# Mutating a minibinder against an HTH Mu-type domain-containing protein

Target, an HTH Mu-type domain-containing protein (possibly one domain of it): MATKIDPAEVVKQVTTRLAERYPDTSHETIAALAAEELEKISNSKVTDYFAVLTERAVRKRLKR

Starting minibinder, 93 residues: SRYEREKKELRDEFIIVQKNVLKIMAEPDLDEEDIAVIKYIGSKMKRDAIAFFEKIGDYKKARELRNYARSVSGLPVNERQRLLMNKIIDLLQ

Backbone model:
Amino acid sequence: MATKIDPAEVVKQVTTRLAERYPDTSHETIAALAAEELEKISNSKVTDYFAVLTERAVRKRLKR
Amino acid sequence: SRYEREKKELRDEFIIVQKNVLKIMAEPDLDEEDIAVIKYIGSKMKRDAIAFFEKIGDYKKARELRNYARSVSGLPVNERQRLLMNKIIDLLQ
């Protein structure tokens, strides 16, 4: 059922959502973290589930 | 048949998702947002699996999954979601 999704689109979605929550952190920084965390989840297959998992992982790293 | 590849792809995806959710469950100091993510993923897996079973006409498995989800709904969240993910993956064999 899940459609294969461009990793760059996941990174973009995560970055947009987290930039609203963490305005003091640049889009570039959040995007780099999102790309890193997405690769830890899977380095060969990307699906819409992975946006939620990636966002959660980046959020934990941005939390003080 | 035609749906066997799609079933395998869904099952393989769910195994990756399950692995990542189990890692979250094992972390110390889970907060309310972490619990919300765990719940959301399990619910989405259930909906996607039911949709797949209905698409291929396997209404027995769709009903079985709905009944199973109801049967474990009273358990603590982590236990419930762990059991649900296991059941979904088993039904996709």

The starting model placed binder helices 1 and 2 against a hydrophobic patch formed by target I41, Y49, F50, V52 and L53. Beside it, target R56, R59, K60 and K63 formed a basic cluster, met by acidic residues in and just after the binder's connecting loop.

All structures here were computed, and every effect on binding was judged from a predicted interface rather than measured. Each candidate was built on the baseline, the best design up to that point. Residues belong to the binder unless marked as the target's.

## Candidate 1: D to Q at position 34

This helix 2 mutation was predicted to be deleterious and was dropped. D34 had formed salt bridges with target R56, R59 and K60, which neutral glutamine cannot do. Lost charge pairing was the likely cause, although the mutant could not be placed reliably on the target.

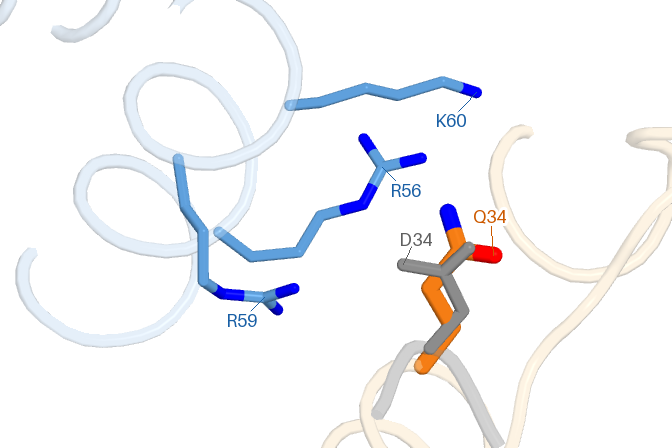
D to Q at position 34, with the old side chain in gray, the new one in orange and target R56, R59 and K60 in blue. Dashes in these pictures mark polar contacts in a single prediction; only those that persist from model to model count as bonds in the text.

## Candidate 2: L to S at position 10, D to T at 31, E to A at 33, Y to S at 40

The combination underperformed in silico and was set aside. D31 and E33 had paired with the basic cluster, Y40 had rested on target V52, and L10 had only grazed the target. No dependable complex emerged, so the cost of losing charge could not be separated from that of losing packing.

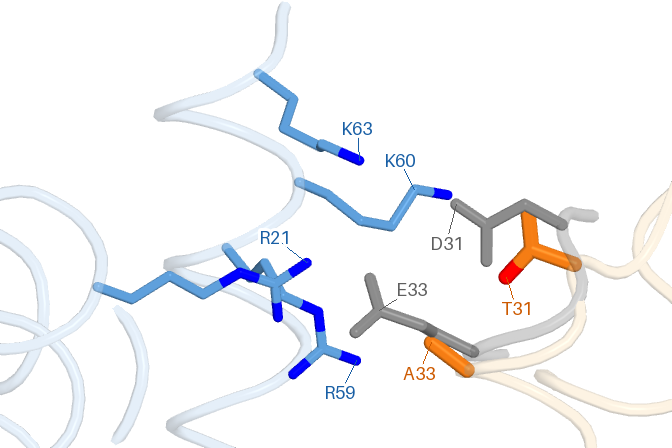
D to T at position 31 and E to A at 33, with target R21, R59, K60 and K63.

## Candidate 3: E to M at position 13

Methionine at this helix 1 site was predicted to be neutral, and the baseline stood. It still lay against target T47 and Y49, but lost both the hydrogen bond to target T47 and the like-charge approach to target D48. Those effects may have cancelled.

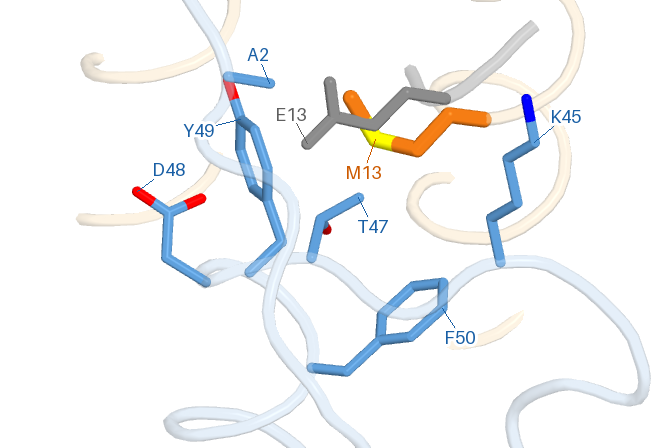
E to M at position 13, with target T47, D48, Y49 and F50.

## Candidate 4: Y to L at position 3, I to E at 16, N to Y at 20, L to I at 84

Together these mutations were predicted to be harmless but no improvement, and none was kept. On helix 1, E16 added a hydrogen bond to target N43, while Y20 reached target F50 and hydrogen-bonded to the backbone of target K40 and I41. Positions 3 and 84 made no lasting contact. The added bonds left the flat result unexplained.

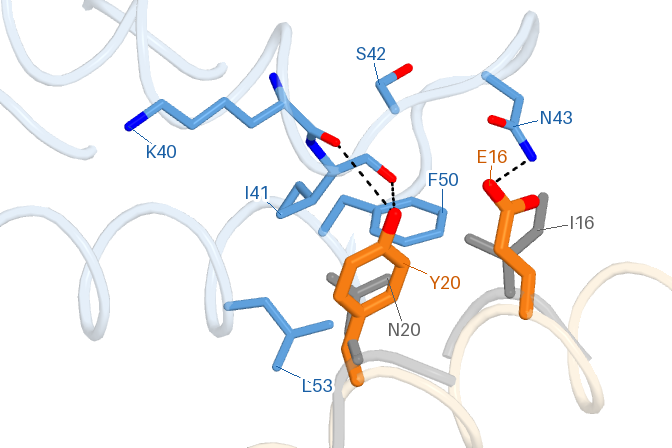
N to Y at position 20 and I to E at 16, with target K40, I41, N43 and F50.

## Candidate 5: E to P at position 9, V to I at 17, K to L at 44

This set gave a large predicted loss and was discarded. V17 and K44 had both contacted target Y49, and K44 had formed a salt bridge with target D48; E9 was peripheral. Removing that bridge or distorting helix 1 with proline could have been responsible, but the modelled complex was too uncertain to tell.

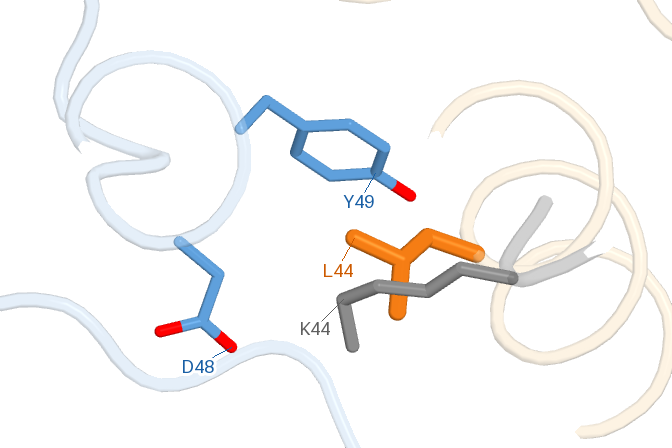
K to L at position 44, with target D48 and Y49.

## Candidate 6: I to E at position 16

On its own, this mutation outperformed the baseline in silico and was carried forward. Isoleucine had simply leaned on target F50. Glutamate kept that contact, lay against target S42 and N43, and hydrogen-bonded to target S44 and the target N43 backbone. N20 also gained a hydrogen bond to the backbone of target I41. A carboxylate apparently suited this polar rim of the patch.

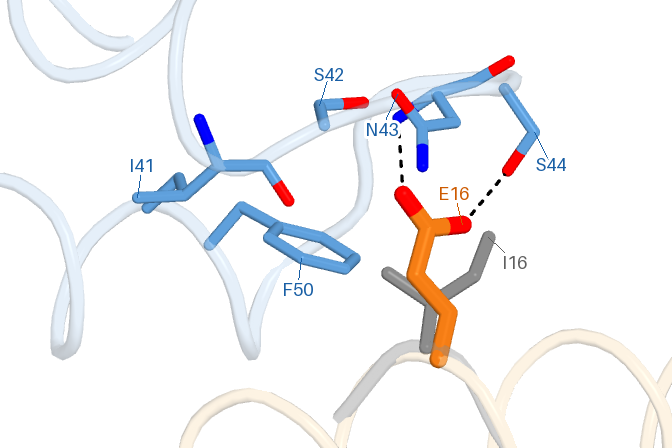
I to E at position 16, with target S42, N43, S44 and F50.

## Candidate 7: N to Y at position 20, L to P at 30, V to T at 37

This candidate was expected to be a weaker binder and was not retained. Y20 added contact with target F50, but E16 lost its packing there and on target N43, suggesting competition for space. On helix 2, T37 only brushed target V52 and R56, where valine had packed. Loop residue 30 lost its faint contact with target R56.

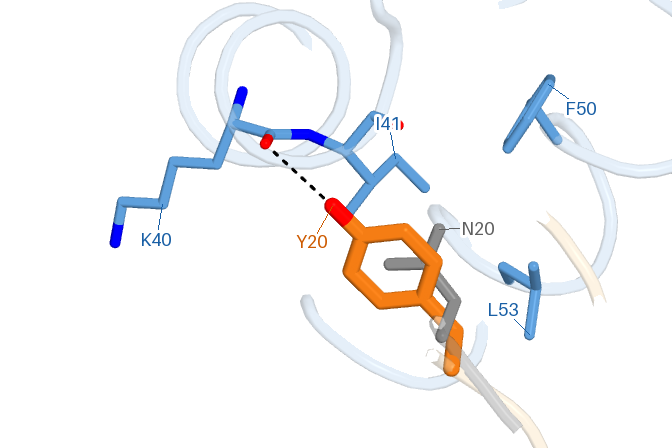
N to Y at position 20, with target K40, I41, F50 and L53.

## Candidate 8: N to Y at position 20, P to E at 28, L to K at 30, V to T at 37

These mutations were predicted to be harmful, leaving the baseline unchanged. Again Y20 reached target F50, T37 sat loosely, and E16 lost packing on target N43. Neither new loop residue engaged the target steadily. The repetition cast suspicion on the shared mutations, though both candidates had also replaced L30.

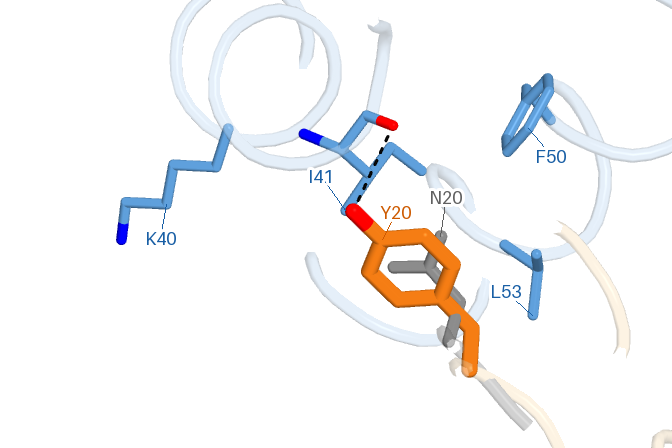
N to Y at position 20, beside target K40, I41, F50 and L53.

## Candidate 9: D to S at position 29

This loop mutation was predicted to be neutral and was not adopted. D29 had only skimmed target K60, and serine made no steady contact; E6 also lost contact with target M1. Unlike D34, this aspartate had formed no salt bridge, which probably made it dispensable.

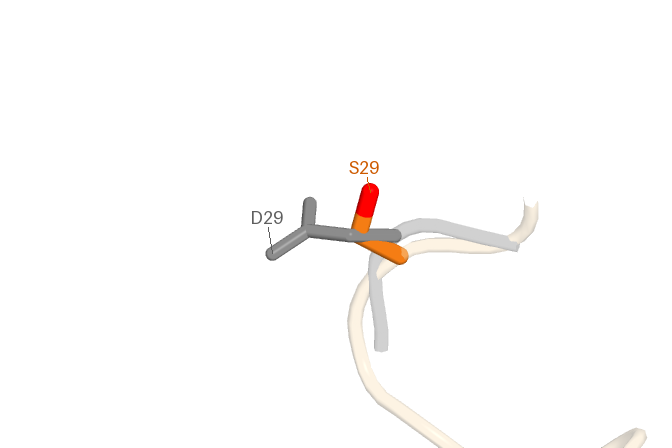
D to S at position 29, with no target residue near enough to draw.

## Candidate 10: E to D at position 13, M to V at 45

The pair underperformed in silico and was dropped. The shorter D13 left target T47 and Y49 for a salt bridge with target K4. V45 still touched target Y49 but lacked the backbone hydrogen bond to it, and I41 lost contact with that ring. E16 and D34 also lost packing. A looser hold on target Y49 plausibly outweighed the new bridge.

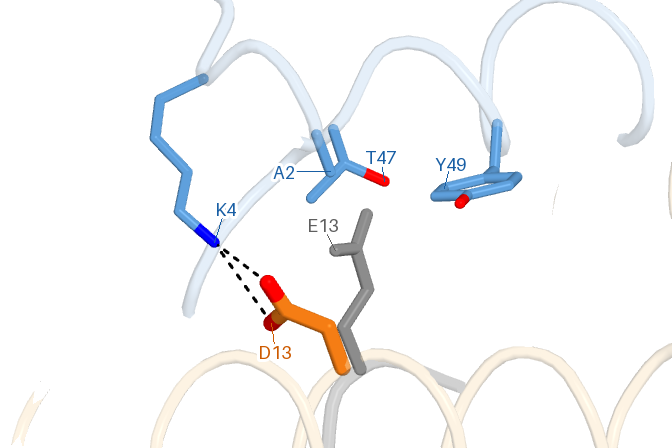
E to D at position 13, with target K4, T47 and Y49.

## Candidate 11: E to L at position 6, E to D at 13, E to I at 16, L to P at 30

This combination was predicted to be strongly deleterious and was rejected. Its binding geometry was unresolved. Restoring I16 removed the side chain that had hydrogen-bonded to target N43 and S44, which probably contributed. The other mutations altered residues touching target M1, T47, Y49 and, faintly, R56, so blame could not be assigned.

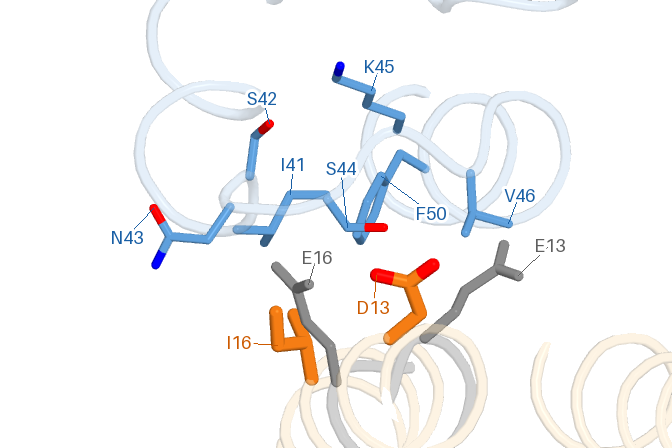
E to I at position 16 and E to D at 13, with target S42, N43, S44 and F50.

## Candidate 12: E to I at position 33, I to M at 41, L to T at 84

These mutations were predicted to be beneficial, and all entered the baseline. On helix 2, I33 gave up salt bridges with target R21 and R59 and lay against target R56 and R59, whose long side chains offer nonpolar surface as well as charge. M41 contacted target Y49 and L53, where isoleucine had met target Y49 and V52. T84 made no steady contact.

The binder also shifted. E16 and V17 reached target V46, while E13 left target T47. The gain may have come from this new seating as a whole.

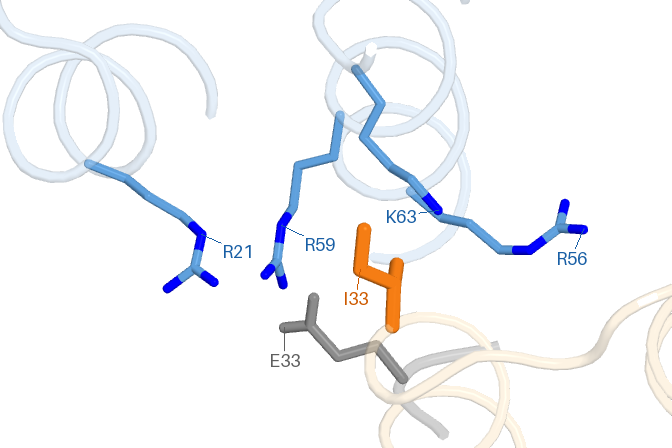
E to I at position 33, with target R21, R56, R59 and K63.

## Candidate 13: N to Y at position 20, V to T at 37

The pair yielded a predicted gain and was kept. After the shift, N20 had scarcely reached target V46 and L53, whereas tyrosine packed against both and against target I41 and S44. T37 retained target R56 but lost target V52, making the ring the likelier contributor. Both mutations had appeared in candidates 7 and 8, so the new seating, or the absence of those loop mutations, seemed to matter.

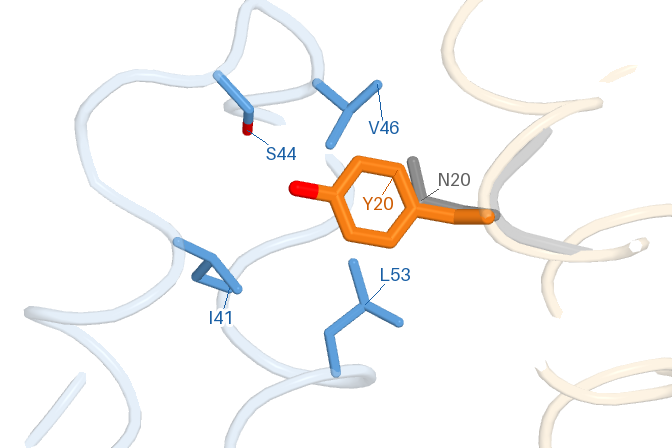
N to Y at position 20, with target I41, S44, V46 and L53.

## Candidate 14: I to V at position 24, T to N at 37

This candidate was expected to be a much weaker binder and was discarded. I24 on helix 1 and T37 on helix 2 had both pressed against target R56. A shorter valine and a more polar asparagine may have undone that packing, although no trustworthy arrangement was available to check.

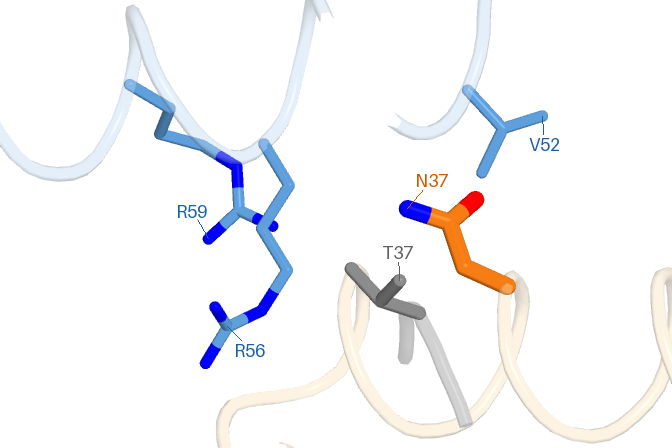
T to N at position 37, with target V52, R56 and R59.

## Candidate 15: Q to R at position 18, Y to F at 20, A to E at 36, Y to W at 40

The set was predicted to be helpful and became the baseline. On helix 2, E36 formed a salt bridge with target R59 where alanine had made no steady contact, and the larger W40 covered target Y49 as well as V52. F20 kept tyrosine's contacts, suggesting that the hydroxyl was unnecessary. Position 18 stayed out of contact. E36 and W40 were plausible contributors, but neither was tested alone.

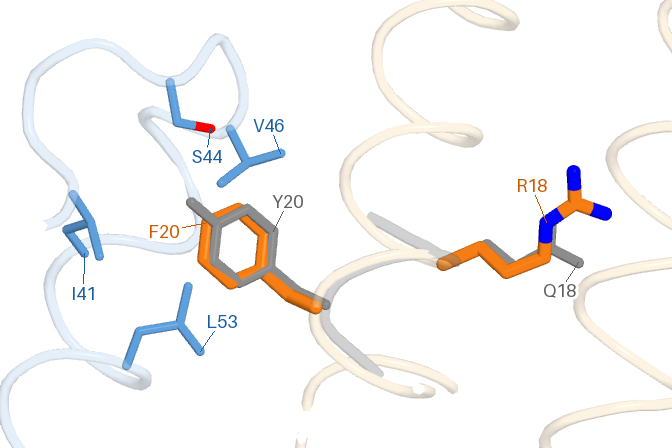
Y to F at position 20 and Q to R at 18, with target I41, S44, V46 and L53.

## Candidate 16: E to L at position 13, E to D at 16, M to A at 41, S to T at 43

This candidate underperformed badly in silico and was not kept. M41 had by now spanned target Y49, V52 and L53, whereas alanine hardly reached the first. Positions 16, 17 and 20 all lost target V46, and position 43 remained uninvolved. New packing by L13 on target T47, Y49 and F50 apparently could not compensate for a hollowed interface.

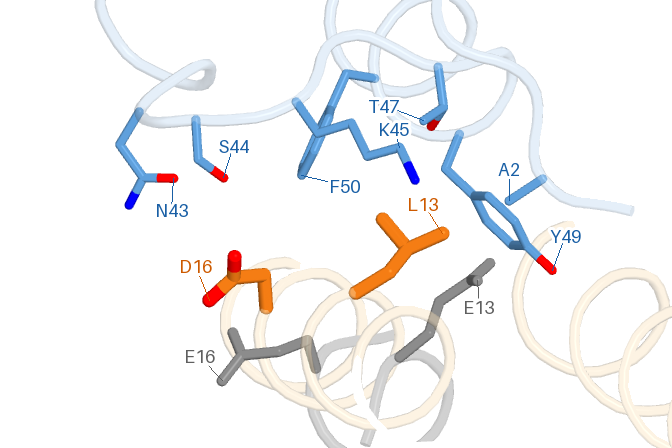
E to L at position 13 and E to D at 16, with target S44, T47, Y49 and F50.

## Candidate 17: I to E at position 33, M to I at 41

Restoring these starting residues caused a large predicted loss, so the baseline stood. E33 regained its salt bridges with target R21 and R59, and I41 touched the same residues as methionine had. However, the binder shifted: E13 returned to target T47, V17 lost target V46, and F20 lost target S44. This suggested that I33, M41 or both maintained the seating on which the later mutations relied.

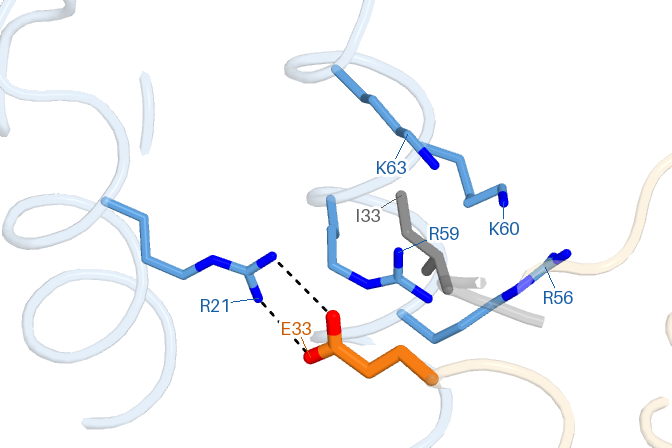
I to E at position 33, with target R21, R56, R59 and K60.

## Candidate 18: E to L at position 13

Leucine alone was predicted to be very harmful and was rejected. E13 had sat near the like-charged target D48, so removing its charge might have seemed attractive, yet the mutant found no reliable placement. The contacts did not explain this. Methionine had been tolerated here in the earlier seating, so charge was not a universal requirement.

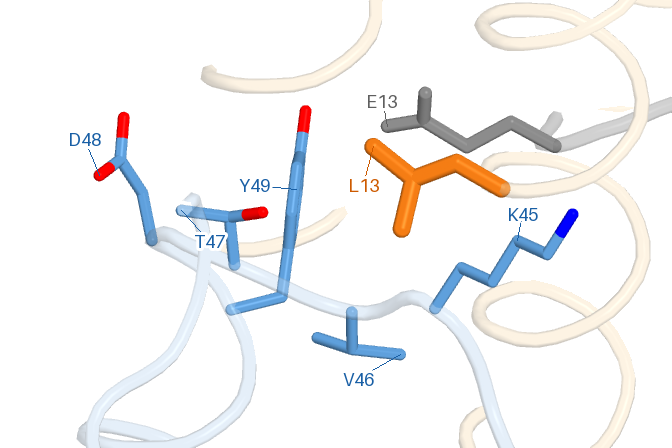
E to L at position 13, with target V46, T47, D48 and Y49.

## Final design

Candidate 15 was the best overall and was predicted to bind far better than the start, with a confidently modelled interface. It carried I to E at position 16, Q to R at 18, N to F at 20, E to I at 33, A to E at 36, V to T at 37, Y to W at 40, I to M at 41 and L to T at 84.

Final sequence: SRYEREKKELRDEFIEVRKFVLKIMAEPDLDEIDIETIKWMGSKMKRDAIAFFEKIGDYKKARELRNYARSVSGLPVNERQRLTMNKIIDLLQ

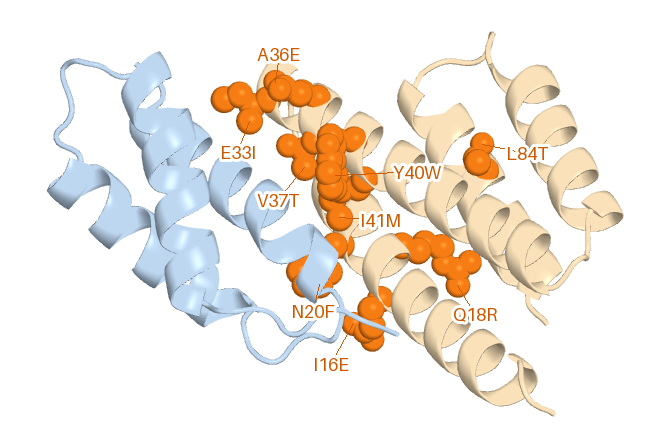
The final complex, with the target in pale blue, the binder in pale orange and side chains that differ from the start as orange spheres.

## What this target wants from a binder

On the hydrophobic patch, the predictions favored substantial nonpolar side chains: an aromatic ring at position 20 against target I41, V46 and L53, with V17, W40 and M41 around target Y49. K44 and the M45 backbone also held that tyrosine. At the rim, they favored glutamate at position 16.

At the basic cluster, they favored a mixture of charge and packing. E27, D31, D34 and E36 supplied salt bridges, while I24, I33 and T37 lay against target R56. An available salt bridge was not always preferable, as designs with I33 and M41 outranked those with E33 and I41.

The predictions argued against neutralizing D34, placing leucine at 13 in the final seating, and combinations that shortened the side chains at 24, 41 or 45. They also suggested judging each mutation in context, since a pair that appeared in losing candidates was favored on a later baseline.